Designing a nanobody against sidekick-1-like protein

The target is protein sidekick-1-like from Amniota, possibly a single domain of it.

Target sequence: MTGVTVRGLTPARTYQFRVCAVNHVGKGQYSAETSRLMLPEEPPSAPPKNIVASGRTNQSIMVQWQPPPETEHNGVLRGYILRYRLAGLPGTHQQRNITSPEVSYCLVTELIVWTQYEIQVAAYNGAGLGVFSRAVTEYTLQG

Starting nanobody: QVQLQESGGGLVQPGGSLRLSCAASGTPISILFLGWYRQAPGKERELVASILDEDYIRYAESVEGRFTISRDNVKNTLYLQMNSLKPEDTAMYYCRDEVNSSWGQGTQVTVSS

Modelled complex:
């Protein structure tokens, strides 16, 4: 067999390899190193951290978060997707697109007065949408 | 609630072209994060192309340069223009709402000599 699969590597990182032959006496000399190989990006593997939601008006909720851990970005973050729906009801989420990776907040407007929403946030990079956070819940203010 | 319906599949010769459509209802397509996926017999579904906005469009390496994803906000429809088709492009093609993980019913594309 003249090949091997190397597992456990981190997406969006650059690697080089070399090989040597081994026999019952010991290891031979290593080959020259390969050219550098950058692994493709993969979608972020962790959600944004420390998500806080607070009612801002009777029809809006302010949501703030921190980026996912750097080790889970798996590429260069491009932004976030916030999704929300009425708490306690199954159904399709509505969404807000945060297309600047430097922005870690969103004022969600046009909500129903004094109503509880489930809110989740995910980061995305050039490889796609990452995992959504656990839901946080929050009410809009009373009228 | 978003509902997605694909159309435009068919039989085509190698080197030919097709345009797939995915009509969305229930929500304006302009705010959705959408993708085209395909599944050949005996294989897993794979991403073909996705779009969030004009500044975020991605393609699978195998189709880049040949396929173009786009949308028409007036018709509320997602498109996949497929040019220079090859036999390996034969698959059932699906559109997907990436945020809600909901799928259309699929449309068959067959490329045969």
């Amino acid at each position: 067999m003249t090949g091997v699969t190397v597992r456990g590597l981190t997406p969006a990182r650059t690697y080089q390899f070399r090989v040597c032959a081994v026999n019952h006496v010991g290891k031979g000399q290593y080959s020259a190193e390969t050219s550098r190989l950058m692994l493709p990006e993969e979608p972020p593997s962790a959600p944004p951290k420390n998500i806080v939601a607070s009612g801002r008006t009777n029809q809006s909720i302010m949501v703030q978060w921190q980026p996912p851990p750097e080790t889970e970005h798996n590429g260069v973050l491009r932004g976030y997707i916030l999704r929300y729906r009425l708490a306690g009801l199954p159904g399709t989420h509505q969404q807000r697109n945060i297309t600047s990776p430097e922005v870690s907040y969103c004022l969600v407007t046009e909500l129903i007065v004094w109503t509880q929403y489930e809110i989740q946030v995910a980061a995305y990079n050039g490889a796609g949408l990452g995992v959504f956070s656990r839901a946080v819940t929050e009410y809009t203010l009373q009228g | 609630q978003v509902q997605l319906q694909e159309s435009g599949g068919g039989l085509v010769q190698p080197g030919g072209s097709l345009r797939l459509s995915c009509a969305a209802s229930g929500t304006p397509i302009s705010i959705l994060f959408l993708g085209w996926y395909r599944q050949a017999p005996g294989k897993e579904r794979e991403l073909v192309a996705s779009i969030l906005d004009e500044d975020y469009i991605r393609y699978a390496e195998s189709v880049e340069g040949r396929f173009t994803i786009s949308r028409d906000n007036v018709k509320n429809t997602l498109y996949l223009q497929m040019n220079s088709l090859k036999p390996e492009d034969t698959a059932m093609y699906y559109c997907r709402d990436e945020v809600n993980s909901s799928w259309g019913q699929g449309t068959q594309v067959t490329v045969s000599s």

The site spans target strands bearing Arg78, Ile81, Arg83, Gln94 to Asn97 and Tyr124, and loops bearing Thr92, His93, Thr99, Asn125 to Leu129 and Phe132. The nanobody meets it with its binding loops, CDR1, CDR2 and CDR3. Numbering is sequential along each chain and follows no antibody scheme.

All structures and binding outcomes here are computer predictions, with nothing measured. Each variant is built from and compared with the working design, the best so far. Substitutions are always in the nanobody.

Variant 1. What happens on changing serine 30 to histidine and leucine 32 to asparagine in CDR1, with tyrosine 56 to tryptophan and arginine 58 to lysine in CDR2? Prediction: binding improves, and this becomes the working design. Asn32 hydrogen-bonds to target Gln95, which leucine only grazed, while His30 makes faint new contact nearby. Trp56 gives up tyrosine's contacts with target Arg78 and its bond to Gly128, but keeps the bond to the Asn125 backbone and lies against Tyr124, Gly126 and Gly128. Exposed glycines plausibly suit a broad, flat ring. Lys58 keeps arginine's bond to the target backbone at Ala127 but not at Gly126.

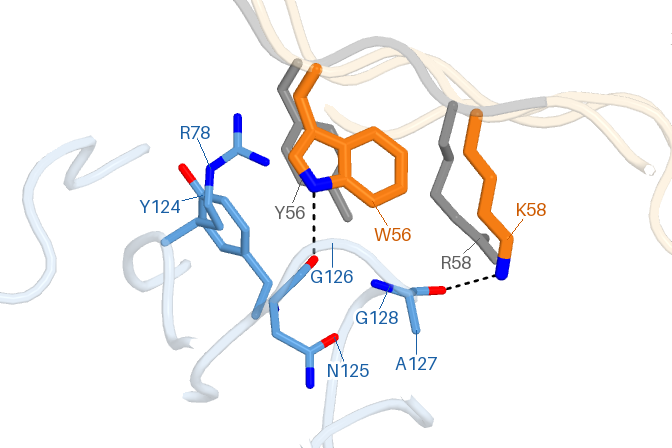
Tyrosine 56 to tryptophan and arginine 58 to lysine near target Arg78 and Tyr124 to Gly128, with old side chains gray, new ones orange and target residues blue. Here and below, any dashes link polar atoms that lie close in one sampled model; the text counts only contacts that most of the models share.

Variant 2. How about phenylalanine 33 to leucine in CDR1, leucine 52 to methionine and aspartate 55 to valine in CDR2, and aspartate 97 to arginine in CDR3? Prediction: binding is severely impaired, with no reliable bound structure. In the working design, Phe33 rests on target Ile81, Tyr124 and Leu129, Leu52 meets Asn97 and Tyr124, and the Asp55 backbone bonds to Arg78. Shrinking the ring and removing negative charges near an arginine-bearing site could both hurt.

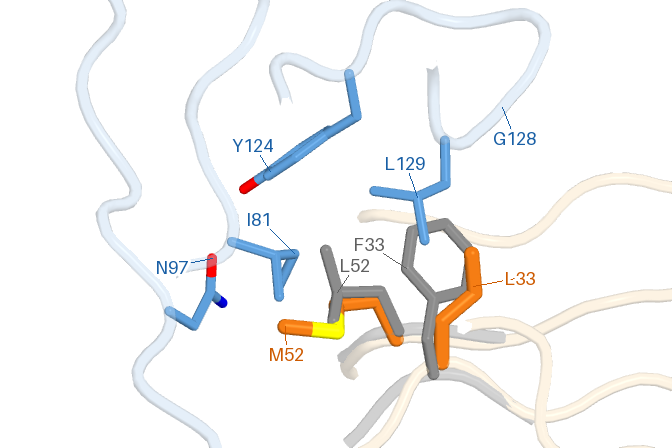
Phenylalanine 33 to leucine and leucine 52 to methionine, overlaid on the earlier pose near target Ile81, Asn97, Tyr124 and Leu129.

Variant 3. What follows from asparagine 32 to histidine, with aspartate 97 to leucine and asparagine 100 to serine in CDR3? Prediction: affinity decreases sharply, and the complex cannot be placed with confidence. Asn32 normally bonds to target Gln95, which Asp97 brushes, while Asn100 bonds to both the backbone and side chain of target His93. Serine may be too short to do the same.

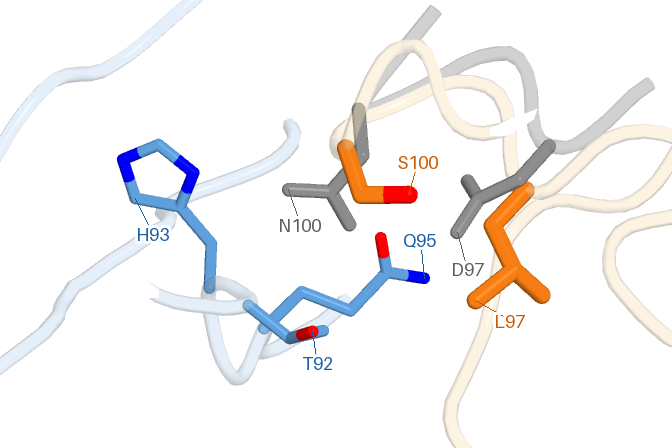
Asparagine 100 to serine and aspartate 97 to leucine near target Thr92, His93 and Gln95.

Variant 4. What do phenylalanine 33 to leucine, aspartate 55 to alanine and lysine 58 to serine do together? Prediction: they are highly damaging, leaving no trustworthy pose. All shorten side chains, putting at risk Phe33's hydrophobic packing and Lys58's reach to the target Ala127 backbone. Asp55 bonds through its backbone, which alanine retains, so any cost there might come from charge or loop shape.

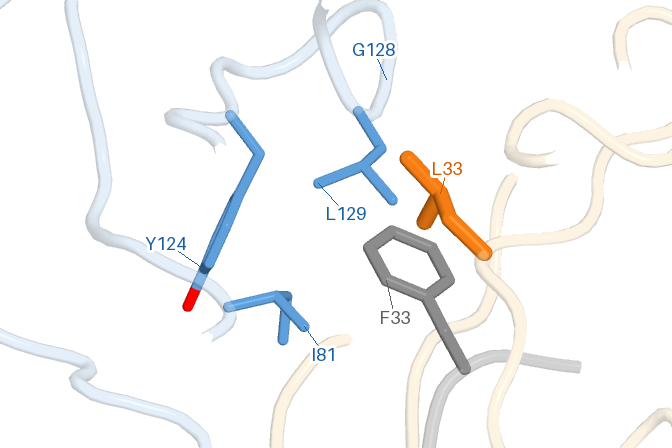
Phenylalanine 33 to leucine near target Ile81, Tyr124, Gly128 and Leu129.

Variant 5. How does the design respond to leucine 52 to phenylalanine and aspartate 53 to serine in CDR2, plus asparagine 100 to arginine? Prediction: it is a far poorer binder, with no dependable placement. A rigid ring may crowd leucine's spot against target Asn97 and Tyr124, and a long arginine may not reproduce Asn100's bonds to target His93. Asp53 has only slight contact to lose.

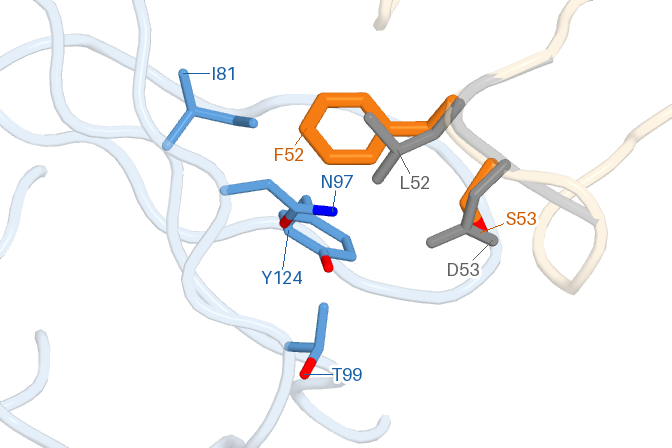
Leucine 52 to phenylalanine and aspartate 53 to serine, overlaid on the earlier pose near target Ile81, Asn97, Thr99 and Tyr124.

Variant 6. What comes of isoleucine 31 to asparagine in CDR1 and lysine 58 to tyrosine? Prediction: affinity increases, and both substitutions carry forward. Asn31 only skims target Gln95, as isoleucine did, and Tyr58 rests on target Ala127 where lysine made a hydrogen bond. Nanobody Ile29 and Val99 lose some packing, so the contacts do not readily explain the gain.

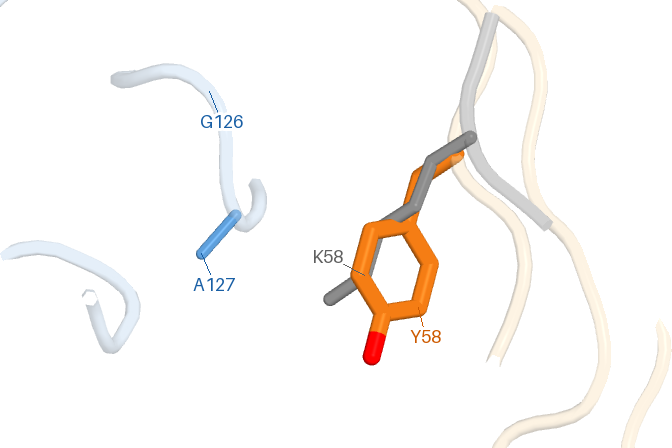
Lysine 58 to tyrosine beside target Gly126 and Ala127.

Variant 7. What is the effect of threonine 27 to tyrosine and phenylalanine 33 to tyrosine in CDR1, with valine 99 to tryptophan in CDR3? Prediction: binding is greatly impaired, and no convincing complex emerges. In the working design, Thr27 touches target Thr92, Phe33 covers a largely hydrophobic patch, and Val99 nestles against target Arg83 and Gln95. Every replacement is larger, so crowding is a reasonable suspicion.

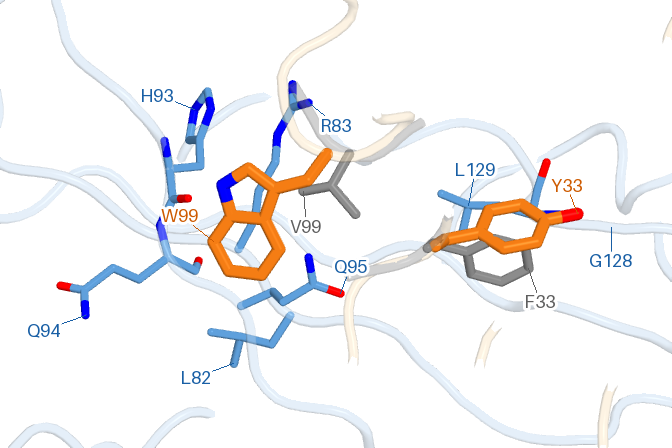
Valine 99 to tryptophan and phenylalanine 33 to tyrosine, overlaid on the earlier pose near target Arg83, Gln95, Gly128 and Leu129.

Variant 8. Consider asparagine 31 to proline, asparagine 32 to aspartate, valine 99 to glycine and asparagine 100 to glutamine: what results? Prediction: the combination is very damaging, and the binding position becomes uncertain. Proline restricts the backbone, and aspartate cannot donate hydrogen bonds as Asn32 can beside target Gln95. Glycine removes the side chain that meets target Arg83, while glutamine may overshoot target His93.

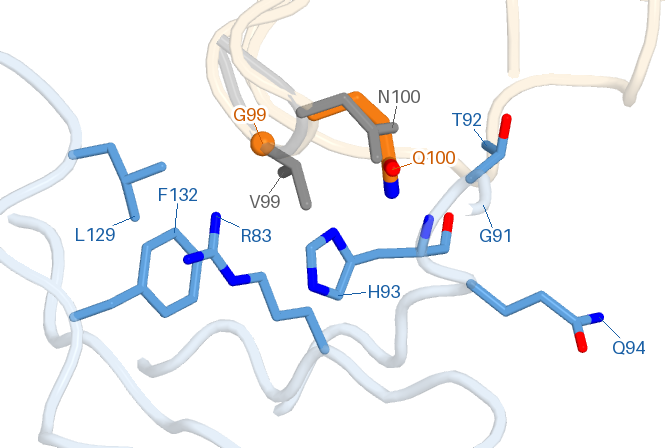
Valine 99 to glycine and asparagine 100 to glutamine, overlaid on the earlier pose near target Arg83, Thr92, His93 and Phe132.

Variant 9. What if we change asparagine 32 to serine, phenylalanine 33 to tryptophan, tyrosine 58 to glycine and valine 99 to threonine? Prediction: affinity decreases steeply. The nanobody shifts, Ser32 loses the bond to target Gln95, and Gly58 lets go of Ala127. Trp33 retains phenylalanine's partners, but Leu52 leaves target Ile81, Asn97 and Tyr124, perhaps displaced by the larger ring. New bonds from Thr99 to target Gln95 and Ser101 to target Arg83 evidently do not compensate.

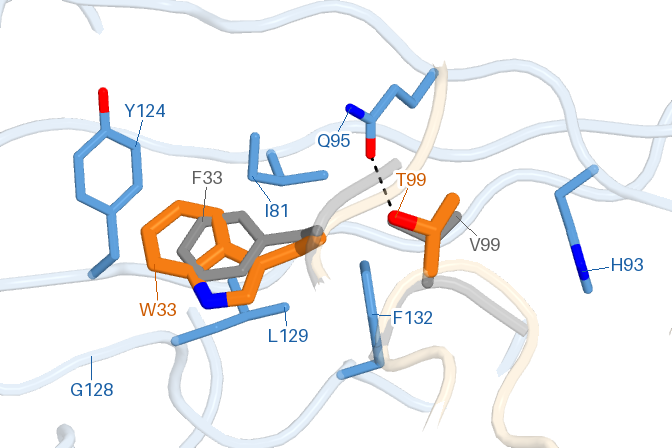
Phenylalanine 33 to tryptophan and valine 99 to threonine, with the old binder overlaid on the new pose, near target Ile81, Gln95, Tyr124 and Leu129.

Variant 10. How do asparagine 32 to leucine, leucine 52 to methionine and tyrosine 58 to lysine fare? Prediction: this is a better binder, and it becomes the working design. Met52 stays against target Tyr124 and trades packing on Ile81 and Asn97 for a bond from its backbone to Asn97; its flexibility may help the loop settle. Lys58 bonds to the target Gly126 backbone. Leu32 forfeits the Gln95 bond and Phe33 loses packing, but Gly26 now bonds to target Gln94, and Asn31 lies against Gln95 and Arg96.

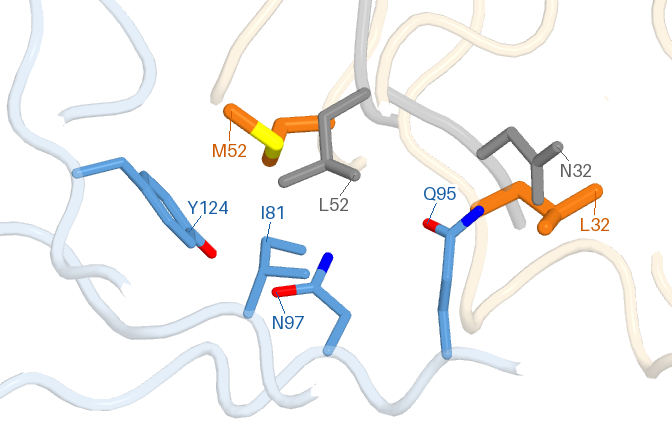
Leucine 52 to methionine and asparagine 32 to leucine near target Ile81, Gln95, Asn97 and Tyr124.

Variant 11. What about phenylalanine 33 to tryptophan with valine 99 to alanine? Prediction: binding is strongly impaired. Trp33 meets target Leu129 just as phenylalanine does, while Trp56 slips off target Gly128. Valine fits against target Arg83, Gln95 and Phe132, whereas alanine makes only glancing contact, which suggests an underfilled space.

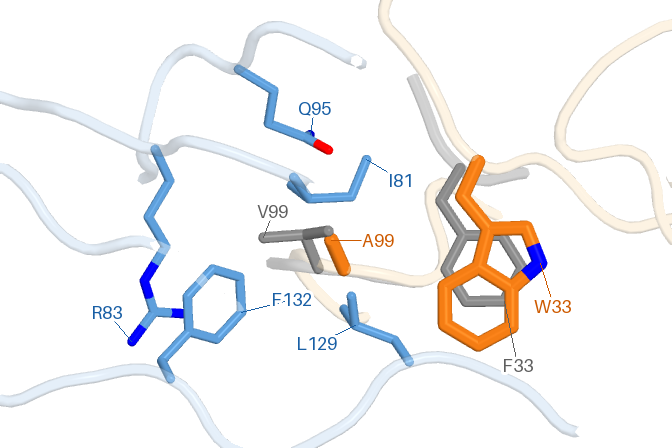
Valine 99 to alanine and phenylalanine 33 to tryptophan near target Arg83, Gln95, Leu129 and Phe132.

Variant 12. Where do threonine 27 to asparagine, tryptophan 56 to tyrosine and lysine 58 to tryptophan lead? Prediction: to a much poorer binder. Tyr56 bonds to target Arg78 but abandons tryptophan's hold on the Tyr124 to Gly128 stretch. Trp58 finds no lasting partner in place of target Gly126, Asp55 loses its Arg78 bond, and position 27 stays peripheral. The loosened grip on the target loop is a likely cause.

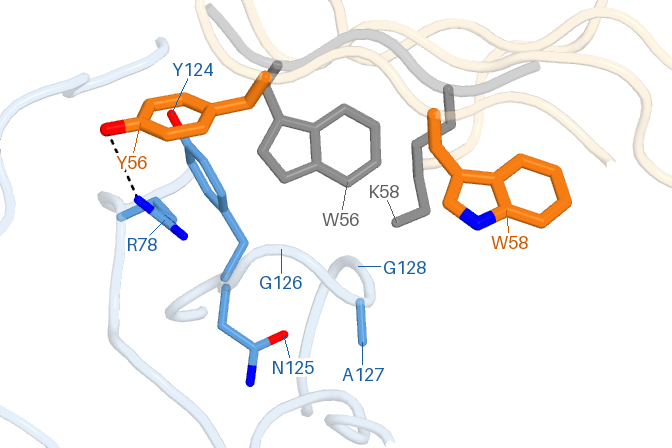
Tryptophan 56 to tyrosine and lysine 58 to tryptophan near target Arg78 and Tyr124 to Gly128.

Variant 13. What happens with phenylalanine 33 to tryptophan and methionine 52 to leucine? Prediction: affinity decreases. Trp33 still meets target Leu129, and Leu52 keeps methionine's contacts while adding target Ile81. However, Trp56 loses target Tyr124 and Val99 loses Arg83, hinting that the substitutions unsettle their neighbors. Variant 11 shares Trp33 and falls further, suggesting that Ala99 costs more than Leu52.

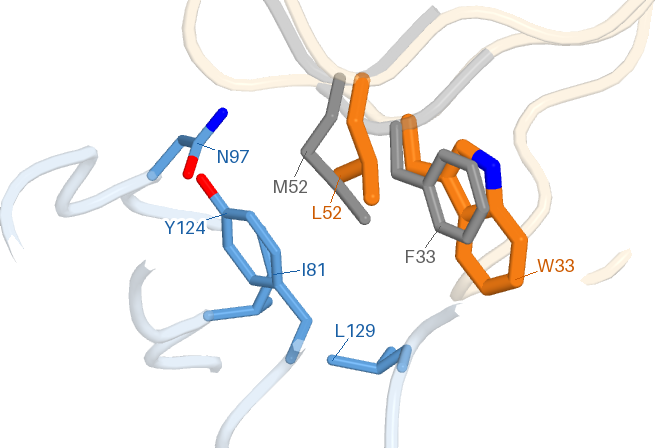
Methionine 52 to leucine and phenylalanine 33 to tryptophan near target Ile81, Asn97, Tyr124 and Leu129.

Variant 14. How does CDR3 respond to aspartate 97 to glycine, valine 99 to aspartate and asparagine 100 to serine? Prediction: the changes are severely damaging, and no credible pose remains. Glycine cannot make Asp97's side-chain bond to target Gln95, and serine may fall short of target Thr92 and His93. Aspartate at 99 could pair with target Arg83, but also puts a charge beside hydrophobic Phe132.

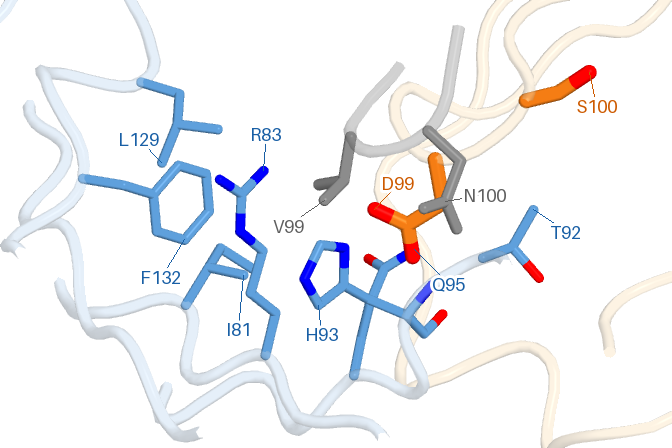
Valine 99 to aspartate and asparagine 100 to serine, overlaid on the earlier pose near target Arg83, His93, Gln95 and Phe132.

Variant 15. What do histidine 30 to serine, leucine 32 to serine, aspartate 53 to asparagine and lysine 58 to tyrosine bring? Prediction: a large decrease in affinity. The serines contribute little direct contact, Asn53 leaves target Thr99, and Tyr58 exchanges the Gly126 bond for packing on Ala127. Phe33 regains packing and Asn31 adds a backbone bond, but Gly26 and Asn31 lose their earlier hold on target Gln94 to Arg96. Tyr58 also appears in the improved variant 6, so context probably matters.

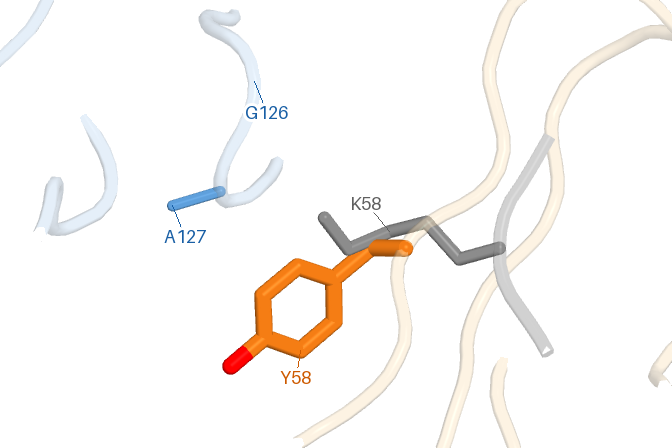
Lysine 58 to tyrosine beside target Gly126 and Ala127.

Variant 16. What follows methionine 52 to tryptophan and aspartate 97 to histidine? Prediction: binding is heavily impaired, with no well-defined complex. A bulky ring may not fit where methionine lies by target Asn97 and Tyr124, echoing variant 5. Histidine also removes the aspartate that bonds to target Gln95, so either substitution could be responsible.

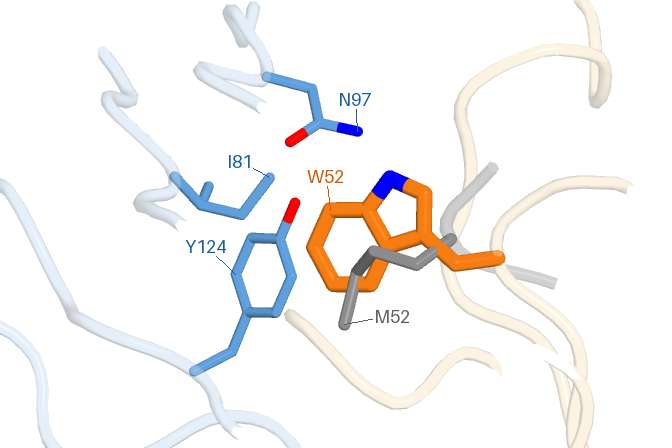
Methionine 52 to tryptophan near target Ile81, Asn97 and Tyr124.

Variant 17. What is the result of histidine 30 to methionine, leucine 32 to phenylalanine, aspartate 53 to serine and aspartate 97 to asparagine? Prediction: a considerably poorer binder. Positions 30 and 32 still only graze the target, and nanobody Asn97 keeps the bond to target Gln95. Ser53, though, draws back from target Thr99, and Asn100 loses target Thr92 and its bond to the His93 backbone. These losses, or the missing negative charges, may explain the drop.

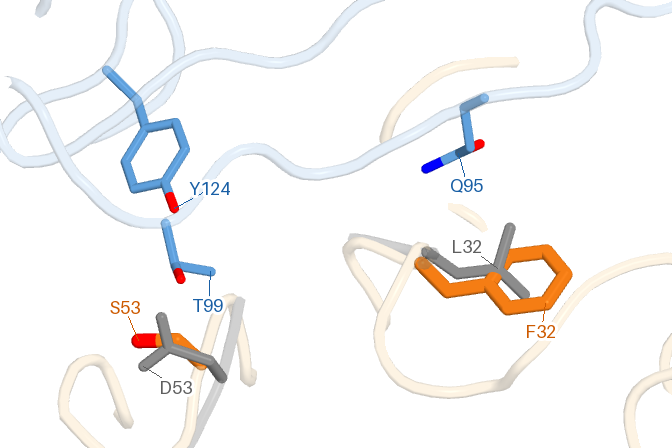
Aspartate 53 to serine and leucine 32 to phenylalanine near target Gln95, Thr99 and Tyr124.

The best design is variant 10, a far better predicted binder than the start, with a confidently modelled interface. It differs from the start by His30, Asn31, Met52, Trp56 and Lys58.

Final nanobody: QVQLQESGGGLVQPGGSLRLSCAASGTPIHNLFLGWYRQAPGKERELVASIMDEDWIKYAESVEGRFTISRDNVKNTLYLQMNSLKPEDTAMYYCRDEVNSSWGQGTQVTVSS

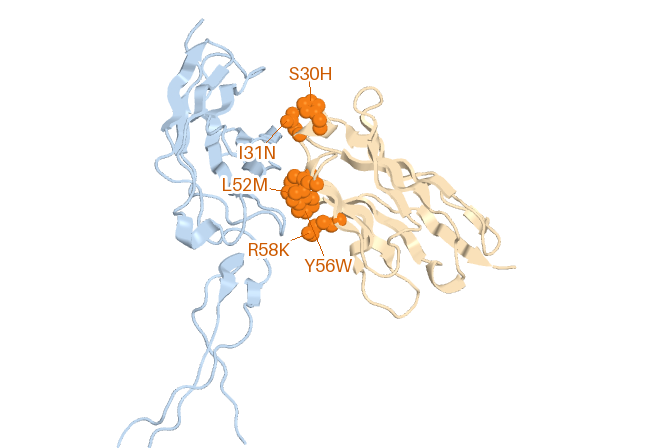
The final complex, with the target pale blue, the nanobody pale orange and side chains that differ from the start as orange spheres.

No substitution is tested alone, so the preferences are inferences. In CDR2, the predictions favor a broad ring, Trp56, across target Tyr124 to Gly128, a flexible Met52 against Tyr124, and a residue at 58 that reaches Gly126 or Ala127, as lysine does. In CDR1, they favor Phe33 on target Leu129 and a small polar Asn31 along Gln95 to Asn97. In CDR3, they favor Asp97 bonding to target Gln95, a compact hydrophobic Val99 against Arg83 and Phe132, and Asn100 reaching the His93 backbone.

The predictions argue against aromatic rings at 52, resizing Phe33 or Val99, replacing Asn100, and removing the aspartates at 53, 55 and 97. Overall, they favor closely fitted side chains supported by hydrogen bonds that involve the backbone of one partner or the other.